# Recognition of ferrous iron transport protein A by a minibinder

The target was bacterial ferrous iron transport protein A.

Target sequence: MTLDKLPVGQTRRIAAVGGQGALRRRLLDMGLTPKTQVTVQKVAPMGDPIELRLRGYELTLRLDDAREIALEAPDGEAE

Starting binder, 76 residues: GETLTATILSRTDDKIKFKVEADGKTFTWIAFIHDGYTNLMRESDNPESLDVVVTLDGDKVTVVRSKDGFPYVYRQ

In silico complex, binder last:
């Protein structure tokens, strides 16, 4: 499951960060790193971007970028 | 909407950190600037949100309150 599929109000821990080069560096610089808990706080009226809460701050993220973020399964499901 | 005064705190080629004082509170953002795309991060434990549109035009940061209620940044 990837971050672009996480419903509003739900929290998951990041399992892995995809992307390459500048995209990957950008995601990591914004705090989207393995083991970080992230909550989808709200979604823009047009459905993109989404607003996340993580590490005590809020971050806007486009769905195209959110697809690169793999989430841990809830309740022991593996991916 | 109301234009708010933004104070630049730091700037690099790919990031601008700035603050806005509104409603008796301070709101601080980092705009992460990519080729053709910008992410907006708010660094604050303040539980309240401030709904704004942020425009970046070279060295200028413009912050305007938005009735649509979702903070985002237009590219230039």
């Amino acid at each position: 499951m990837t971050l672009d599929k996480l419903p509003v109000g739900q929290t998951r821990r990041i399992a892995a960060v995809g992307g390459q080069g500048a995209l990957r560096r950008r995601l990591l610089d914004m705090g989207l790193t393995p083991k970080t808990q992230v909550t989808v706080q709200k979604v823009a009226p047009m459905g993109d971007p989404i607003e996340l809460r993580l590490r005590g701050y809020e971050l806007t993220l486009r769905l195209d970028d959110a697809r690169e973020i793999a989430l841990e399964a809830p309740d022991g499901e593996a991916e | 909407g109301e234009t708010l005064t933004a104070t630049i705190l730091s700037r690099t080629d790919d990031k601008i950190k700035f603050k806005v004082e509104a409603d008796g509170k301070t709101f601080t953002w980092i705009a992460f600037i990519h080729d053709g795309y910008t992410n907006l991060m708010r660094e604050s434990d303040n539980p309240e949100s401030l709904d704004v549109v942020v425009t970046l035009d070279g060295d200028k940061v413009t912050v305007v309150r938005s009735k649509d209620g979702f903070p985002y940044v237009y590219r230039q």

Every structure and every change in binding described here came from prediction, and none from measurement.

## The pairing strand and the loop facing the target's R26

The first mutant, carrying the binder swaps M41W and S44D, was predicted to bind far less strongly than its parent, the starting design. M41 had lain against the target's M30, Y57 and L59, while S44 had only grazed the target's R53 and G56. The mutant could not be placed on the target with confidence. A rigid indole may have been too bulky for a site that suited flexible methionine, although the new aspartate could also have contributed. The parent was kept.

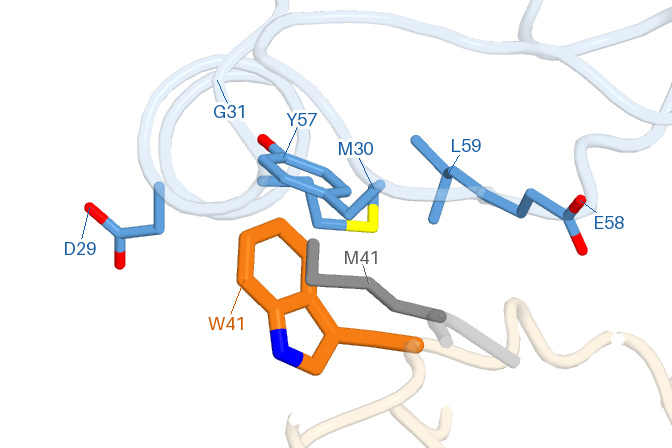
M41W beside target residues M30, Y57 and L59, with the old side chain in gray, the new one in orange and the target's residues in blue. The close-ups each come from a single predicted structure, whose polar contacts are dashed; the description keeps to bonds found in a majority of the models.

Introduced into the parent, T5D and H34P produced essentially no change in predicted binding, and were not kept. Binder position 5 had no lasting contact with the target in either form. In a binder loop, H34 had rested against the target's R26, which proline scarcely reached. Salt bridges appeared from binder K15 to target D29 and from binder R42 to target E51, perhaps offsetting the lost packing.

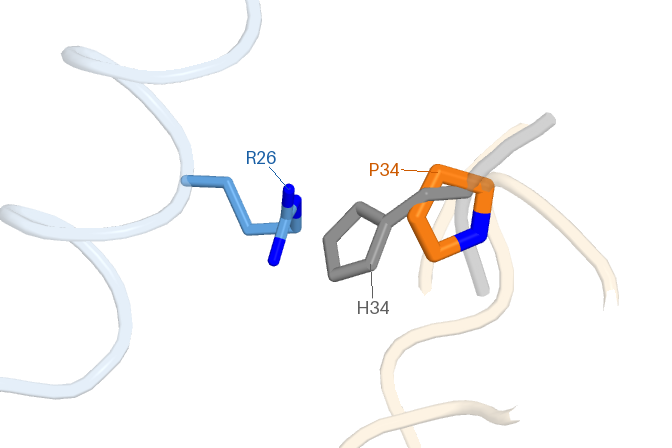
H34P beside the target's R26.

The pair H34D and P71D did not appreciably move computed binding either, so the parent stood. D34 stayed against the target's R26 and formed a salt bridge with it. Binder P71 had lightly touched the target's K42, E51 and T60, and its replacement put a negative charge near E51. Attraction at one site and repulsion at the other may have cancelled.

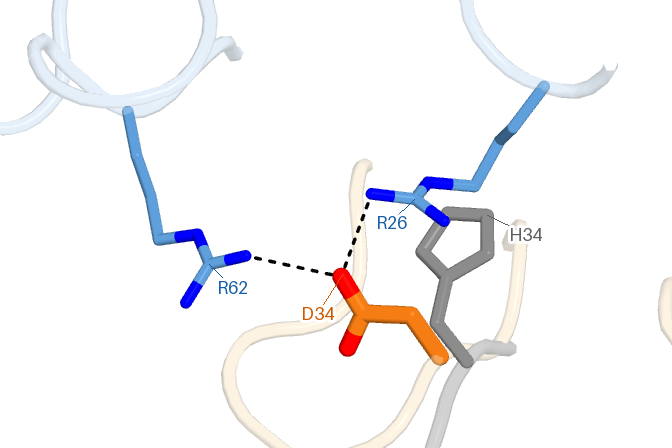
H34D with the target's R26 and R62.

With F32L and L40V, affinity was expected to decrease, and the swaps were dropped. Binder F32 had covered the target's M30, and the backbone of L40 had hydrogen-bonded to the target's T60. No reliable bound arrangement emerged. Valine retains the same backbone groups, so those bonds alone did not explain the loss; the missing aromatic ring or the altered side-chain shape at position 40 may have mattered.

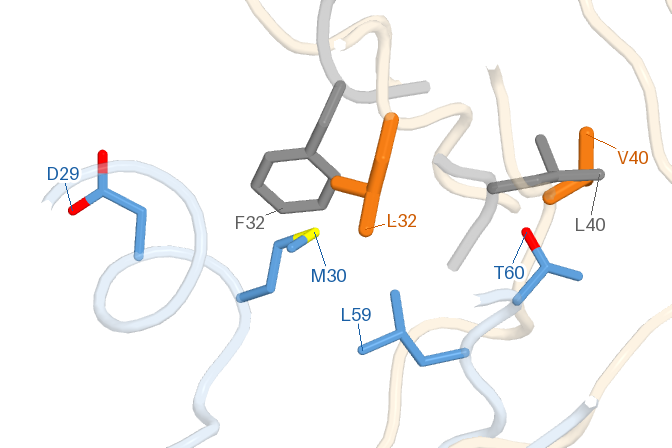
L40V and F32L, laid onto the parent's pose, with target residues D29, M30, L59 and T60.

The H34Y and D68N mutant was predicted to bind about as strongly as the parent, which was retained. Tyrosine kept the contact with the target's R26 and extended it to A22 on the same helix. Binder residue 68 merely brushed the target's P45, whether acid or amide. The wider aromatic contact thus came with no evident benefit.

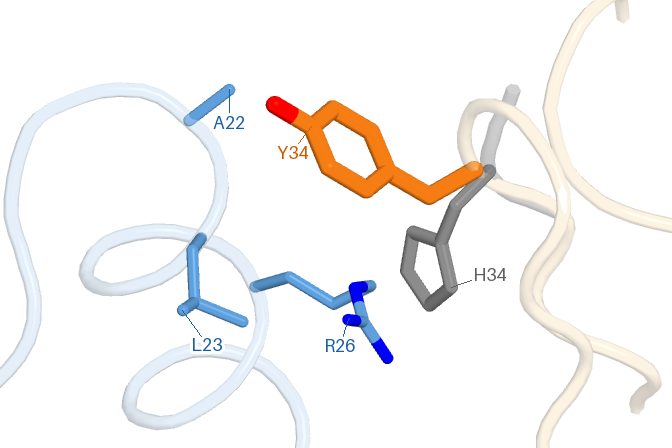
H34Y near the target's A22, L23 and R26.

Placed in the parent, R42P and S44E produced a loss in modelled binding and were discarded. Binder R42 had held the target's E58 through main-chain hydrogen bonding, packing and a salt bridge, whereas S44 had been peripheral. The mutant's position on the target was uncertain. Proline lacks both the positive charge and the amide hydrogen used in strand pairing, which made it the likelier cause, though it was not tested alone.

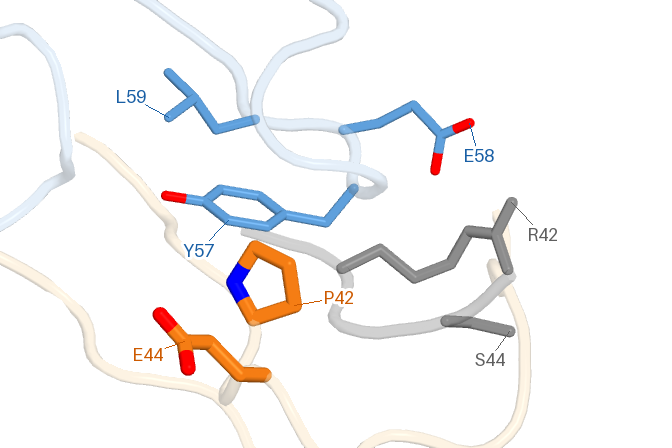
R42P and S44E opposite target residues Y57, E58 and L59.

Combining M41H with R42N impaired predicted binding, and the parent stayed. No trustworthy complex was obtained, leaving only the old contacts as a guide. Histidine offered a polar ring to the greasy patch formed by the target's M30, Y57 and L59, and asparagine could not replace arginine's salt bridge to the target's E58. Either change might have weakened the hold of this binder strand.

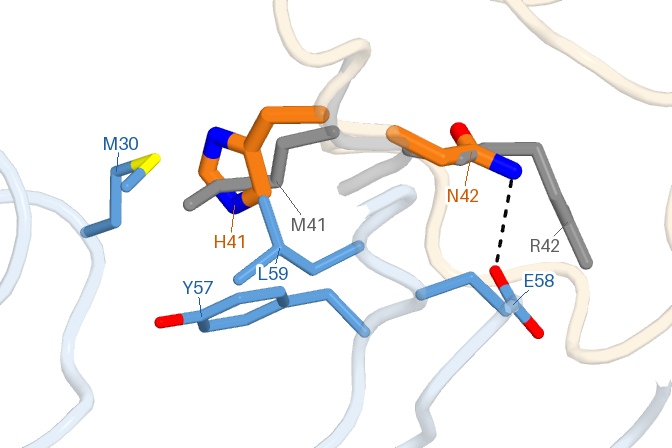
M41H and R42N with the target's M30, Y57, E58 and L59.

With H34E and L40H, computed affinity fell steeply, and neither swap was kept. The mutant found no convincing seat on the target. Glutamate at binder position 34 should have complemented the target's R26, and aspartate had seemed tolerable there. Suspicion therefore fell more on H40, a polar ring at the point where the binder's backbone had paired with the target's T60.

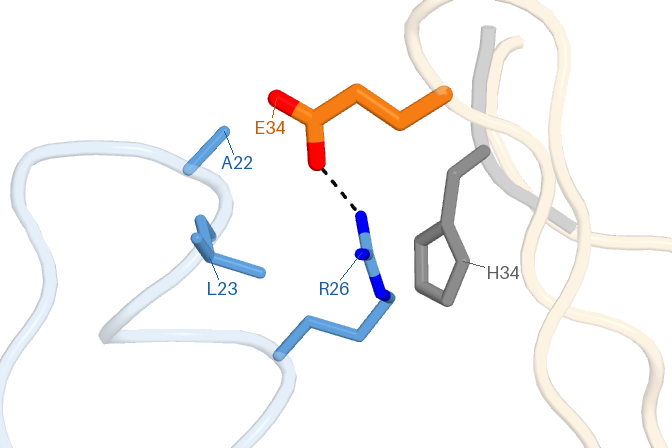
H34E beside target residues A22, L23 and R26.

The H34E and M41F mutant was predicted to bind less strongly, and was set aside. Its bound geometry was also unresolved. Phenylalanine preserved the hydrophobic character of M41, so if that swap was responsible, the target's M30, Y57 and L59 called for a particular shape as well as a nonpolar surface. A penalty from E34, in place of the histidine that had met the target's R26, could not be excluded.

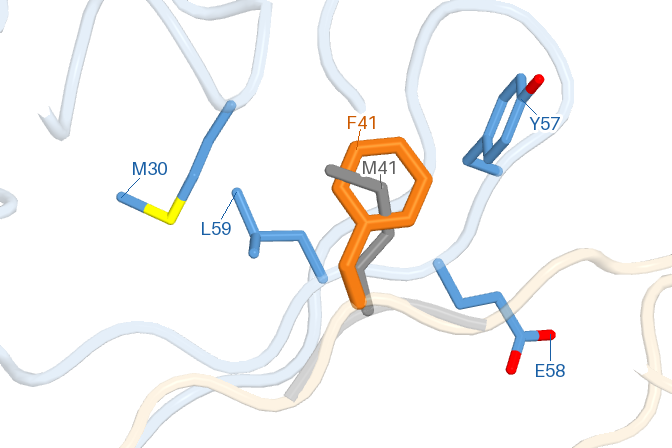
M41F among the target's M30, Y57, E58 and L59.

## The loops around the strand

Introducing K15R and F70W produced no clear net change in predicted binding, and the parent was unchanged. Binder K15 had lacked a steady partner, whereas arginine formed a salt bridge with the target's D29. Binder F70 had spread over the target's K42, V43, A44, P49, I50 and E51; tryptophan added P45 to this footprint but gave up I50 and E51. Binder S49 also gained a hydrogen bond to the target's E58. The gains and losses apparently balanced.

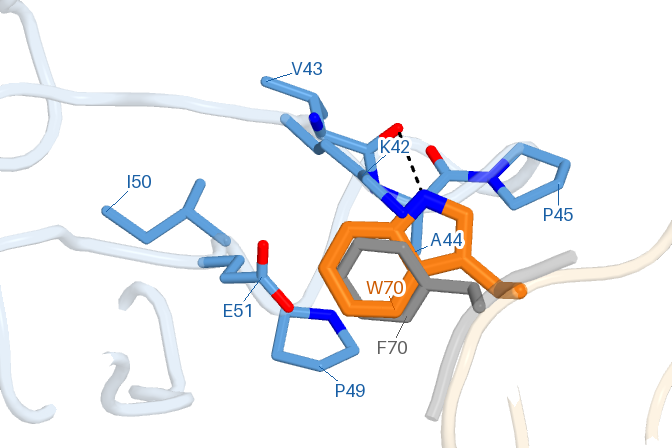
F70W with target residues K42 to P45 and P49 to E51.

The pair T38Y and D45S improved modelled binding, and this mutant became the parent. Direct contacts explained little: neither original residue had engaged the target steadily, S45 still did not, and Y38 only skimmed the target's T60. Elsewhere, binder K15 and R42 gained salt bridges to the target's D29 and E51, respectively, and binder S44 paired its backbone with the target's G56. The swaps may have adjusted the loops at either end of the strand.

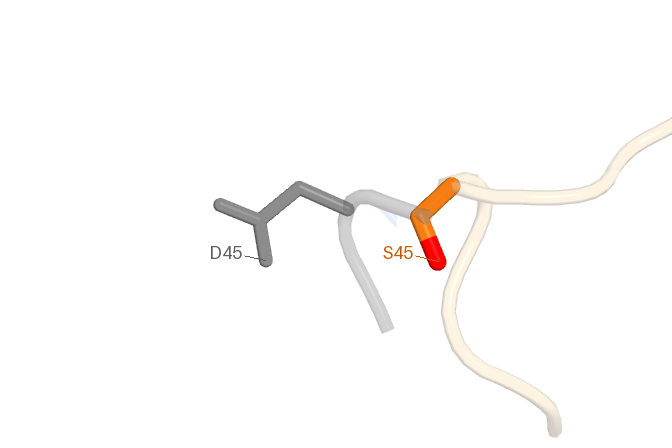
D45S, with no target residue near enough to be drawn.

## The strand and the surface around the target's M30 and Y57

With L40R and M41L in the new parent, affinity was expected to drop sharply, and both were rejected. No dependable complex remained for comparison. The swaps altered neighbouring binder residues that had supplied backbone bonding to the target's T60 and packing against its M30, Y57 and L59. A charge at position 40, a branched chain at 41, or both may have disturbed that fit.

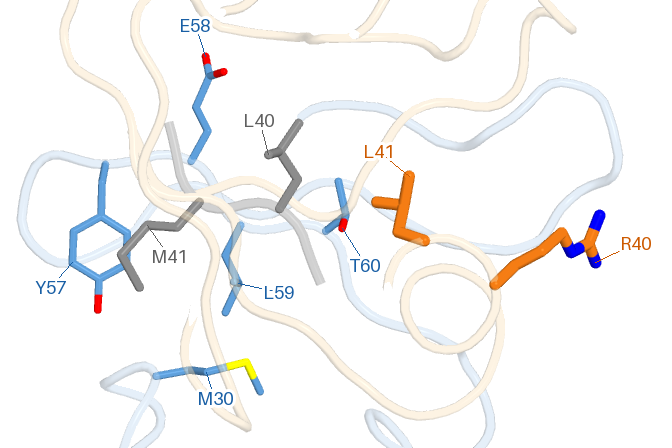
L40R and M41L, superimposed on the parent's pose, with target residues M30 and Y57 to T60.

The M41V and E43I mutant was predicted to bind less strongly and was not carried forward. Valine still met the target's Y57 and L59 but no longer reached M30, suggesting that methionine's length was useful. Binder residue 43 made only glancing contact before and after. Binder R42 gained packing against the target's E58, but the backbone bond from S44 to the target's G56 disappeared, as did the contact of binder Y72 with the target's P45.

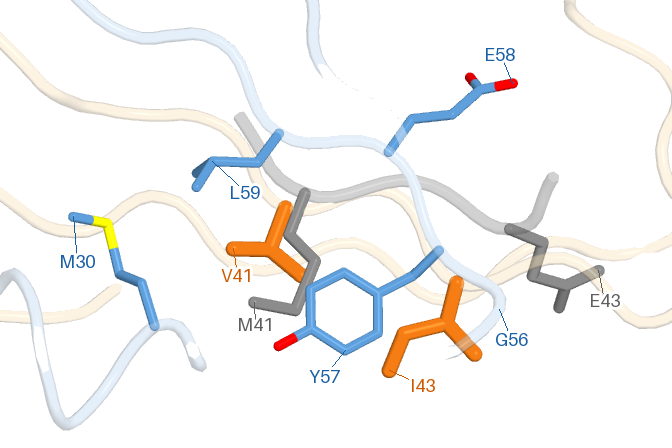
M41V and E43I with the target's M30 and G56 to L59.

Brought into the parent, N39W and M41L produced a loss in computed binding and were dropped. Binder N39 had touched the target's M30 and hydrogen-bonded to the backbone of T60. Tryptophan gave up that bond, covered the target's L23, R26, M30, L61 and D65, and hydrogen-bonded to D65. Leucine at 41, like valine, missed M30. Binder D14 gained a salt bridge to the target's R26, while binder H34 left R26 and K15 lost its salt bridge. The broader contact apparently did not repay what was lost.

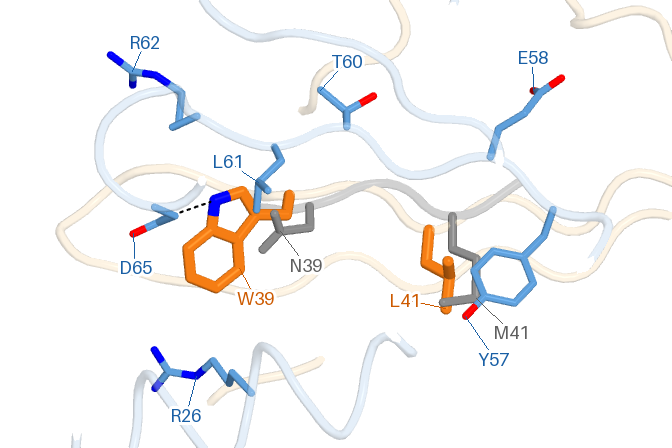
N39W and M41L with target residues including R26, Y57, T60, L61 and D65.

Together, E43Y and N46K left predicted binding about where it was, so the parent remained. Tyrosine settled against the target's Y57, which glutamate had only grazed, and binder residue 46 exchanged a faint contact with the target's E58 for one with R53. Binder G69, P71 and Y72 lost their respective contacts with the target's K42, E51 and P45, possibly cancelling any benefit of the aromatic packing.

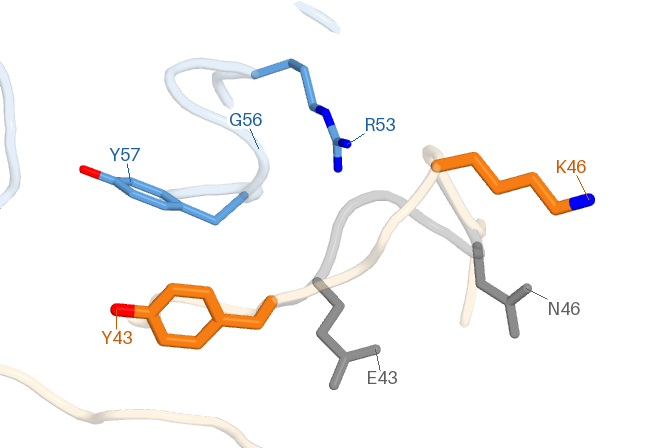
E43Y and N46K near the target's R53, G56 and Y57.

## The target's helices and the flanks of the strand

With H34M and S45D, predicted affinity increased, and the mutant became the parent. Binder H34 had packed against and hydrogen-bonded to the target's R26; methionine lay along both R26 and M30, plausibly suiting their long nonpolar portions. S45D restored the original aspartate, still without steady contact. Binder I33 gained a backbone hydrogen bond to R26, and Y37 and N39 gained packing on the target's D65 and L61, although some bonding to the target's T60 and packing on L59 were lost. M34 seemed the likelier contributor, but was not isolated.

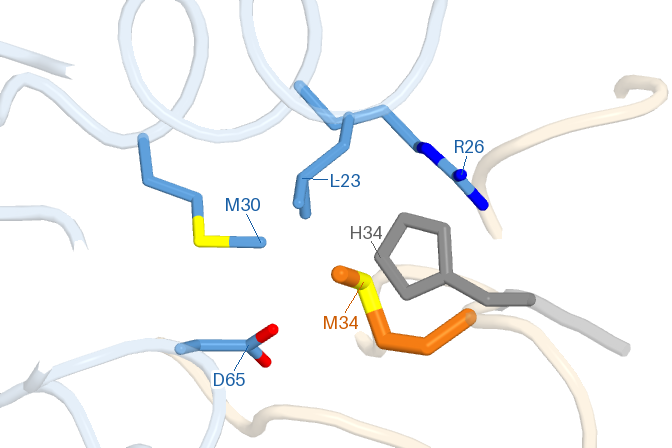
H34M with target residues L23, R26, M30 and D65.

The W29Y and E43M mutant was predicted to bind more strongly and became the parent in turn. The swapped residues' contacts gave no explanation, since binder position 29 still had no stable target partner and position 43 still just brushed the target's Y57. The effect may have been indirect. Binder N39 and L40 recovered hydrogen bonds to the target's T60, and M41 returned to its L59. Meanwhile, binder F32, I33 and M34 lost contacts with the target's D29, R26 and M30, respectively.

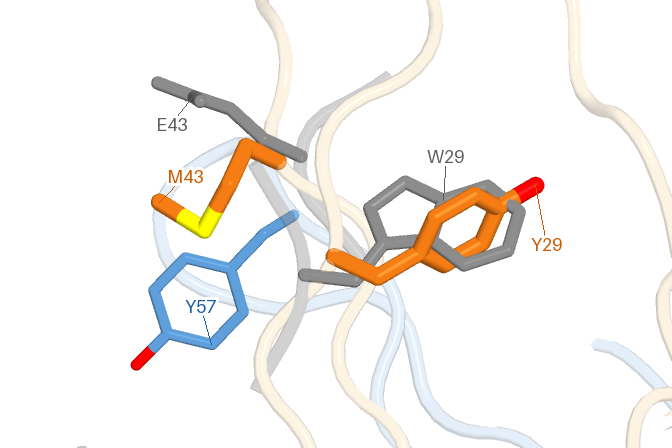
E43M and W29Y, shown with the target's Y57.

Introduced into that parent, N39F and D51Y produced a large loss in modelled binding and were not adopted. Phenylalanine lay against the target's M30, L61 and D65, but could not supply asparagine's hydrogen bond to the T60 backbone. Binder D51 had formed a salt bridge with the target's K42 despite sitting near the like-charged E51; tyrosine traded this for packing and hydrogen bonding with E51. Binder L40 also lost a hydrogen bond to T60, and D68 and F70 lost some packing. Removal of either polar anchor could have driven the decline.

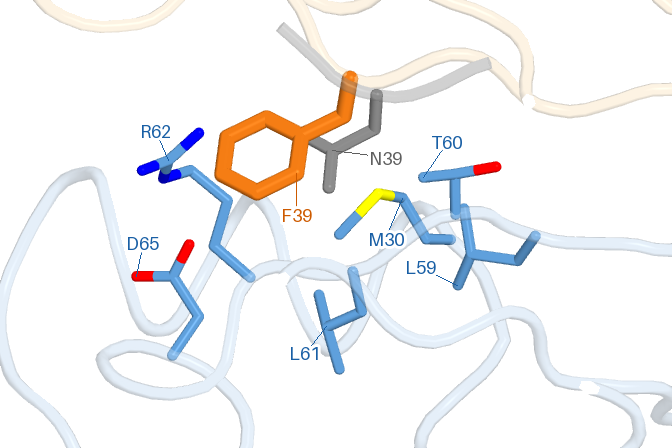
N39F with target residues including M30, T60, L61 and D65.

## The interface as a whole

The best design carried W29Y, H34M, T38Y and E43M, and was predicted to bind far better than the starting binder, with a confidently modelled interface.

Final binder: GETLTATILSRTDDKIKFKVEADGKTFTYIAFIMDGYYNLMRMSDNPESLDVVVTLDGDKVTVVRSKDGFPYVYRQ

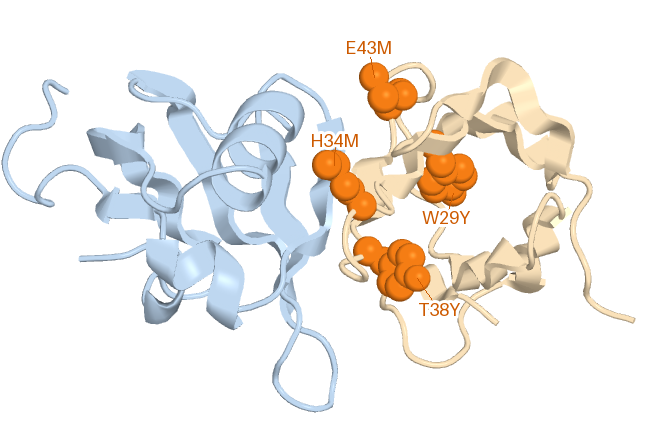
The final complex, with the target in pale blue, the binder in pale orange and the side chains that differ from the start as orange spheres.

The predictions favored a binder strand, N39 to R42, paired through its backbone with the target's E58 and T60. Its preferred side chains were a small hydrogen-bonding amide at 39, leucine at 40, a long flexible methionine at 41 spanning the target's M30, Y57 and L59, and arginine at 42 opposite E58. Every mutant that altered this stretch fared worse, although each carried two swaps.

Around the strand, the favored design set binder F32 on the target's M30, Y37 on its R26 and R62, and F70 across the surface around its V43 and P49. Binder K15 and D51 supplied charges complementary to the target's D29 and K42. Position 34 accepted varied side chains beside the target's R26, with methionine present in the best design.

The predictions argued against rings or branched chains at binder position 41, proline at 42, polar or charged residues at 40, and aromatics in place of the polar anchors at 39 and 51. The computed gains all came from mutants that left the strand intact and changed its surroundings.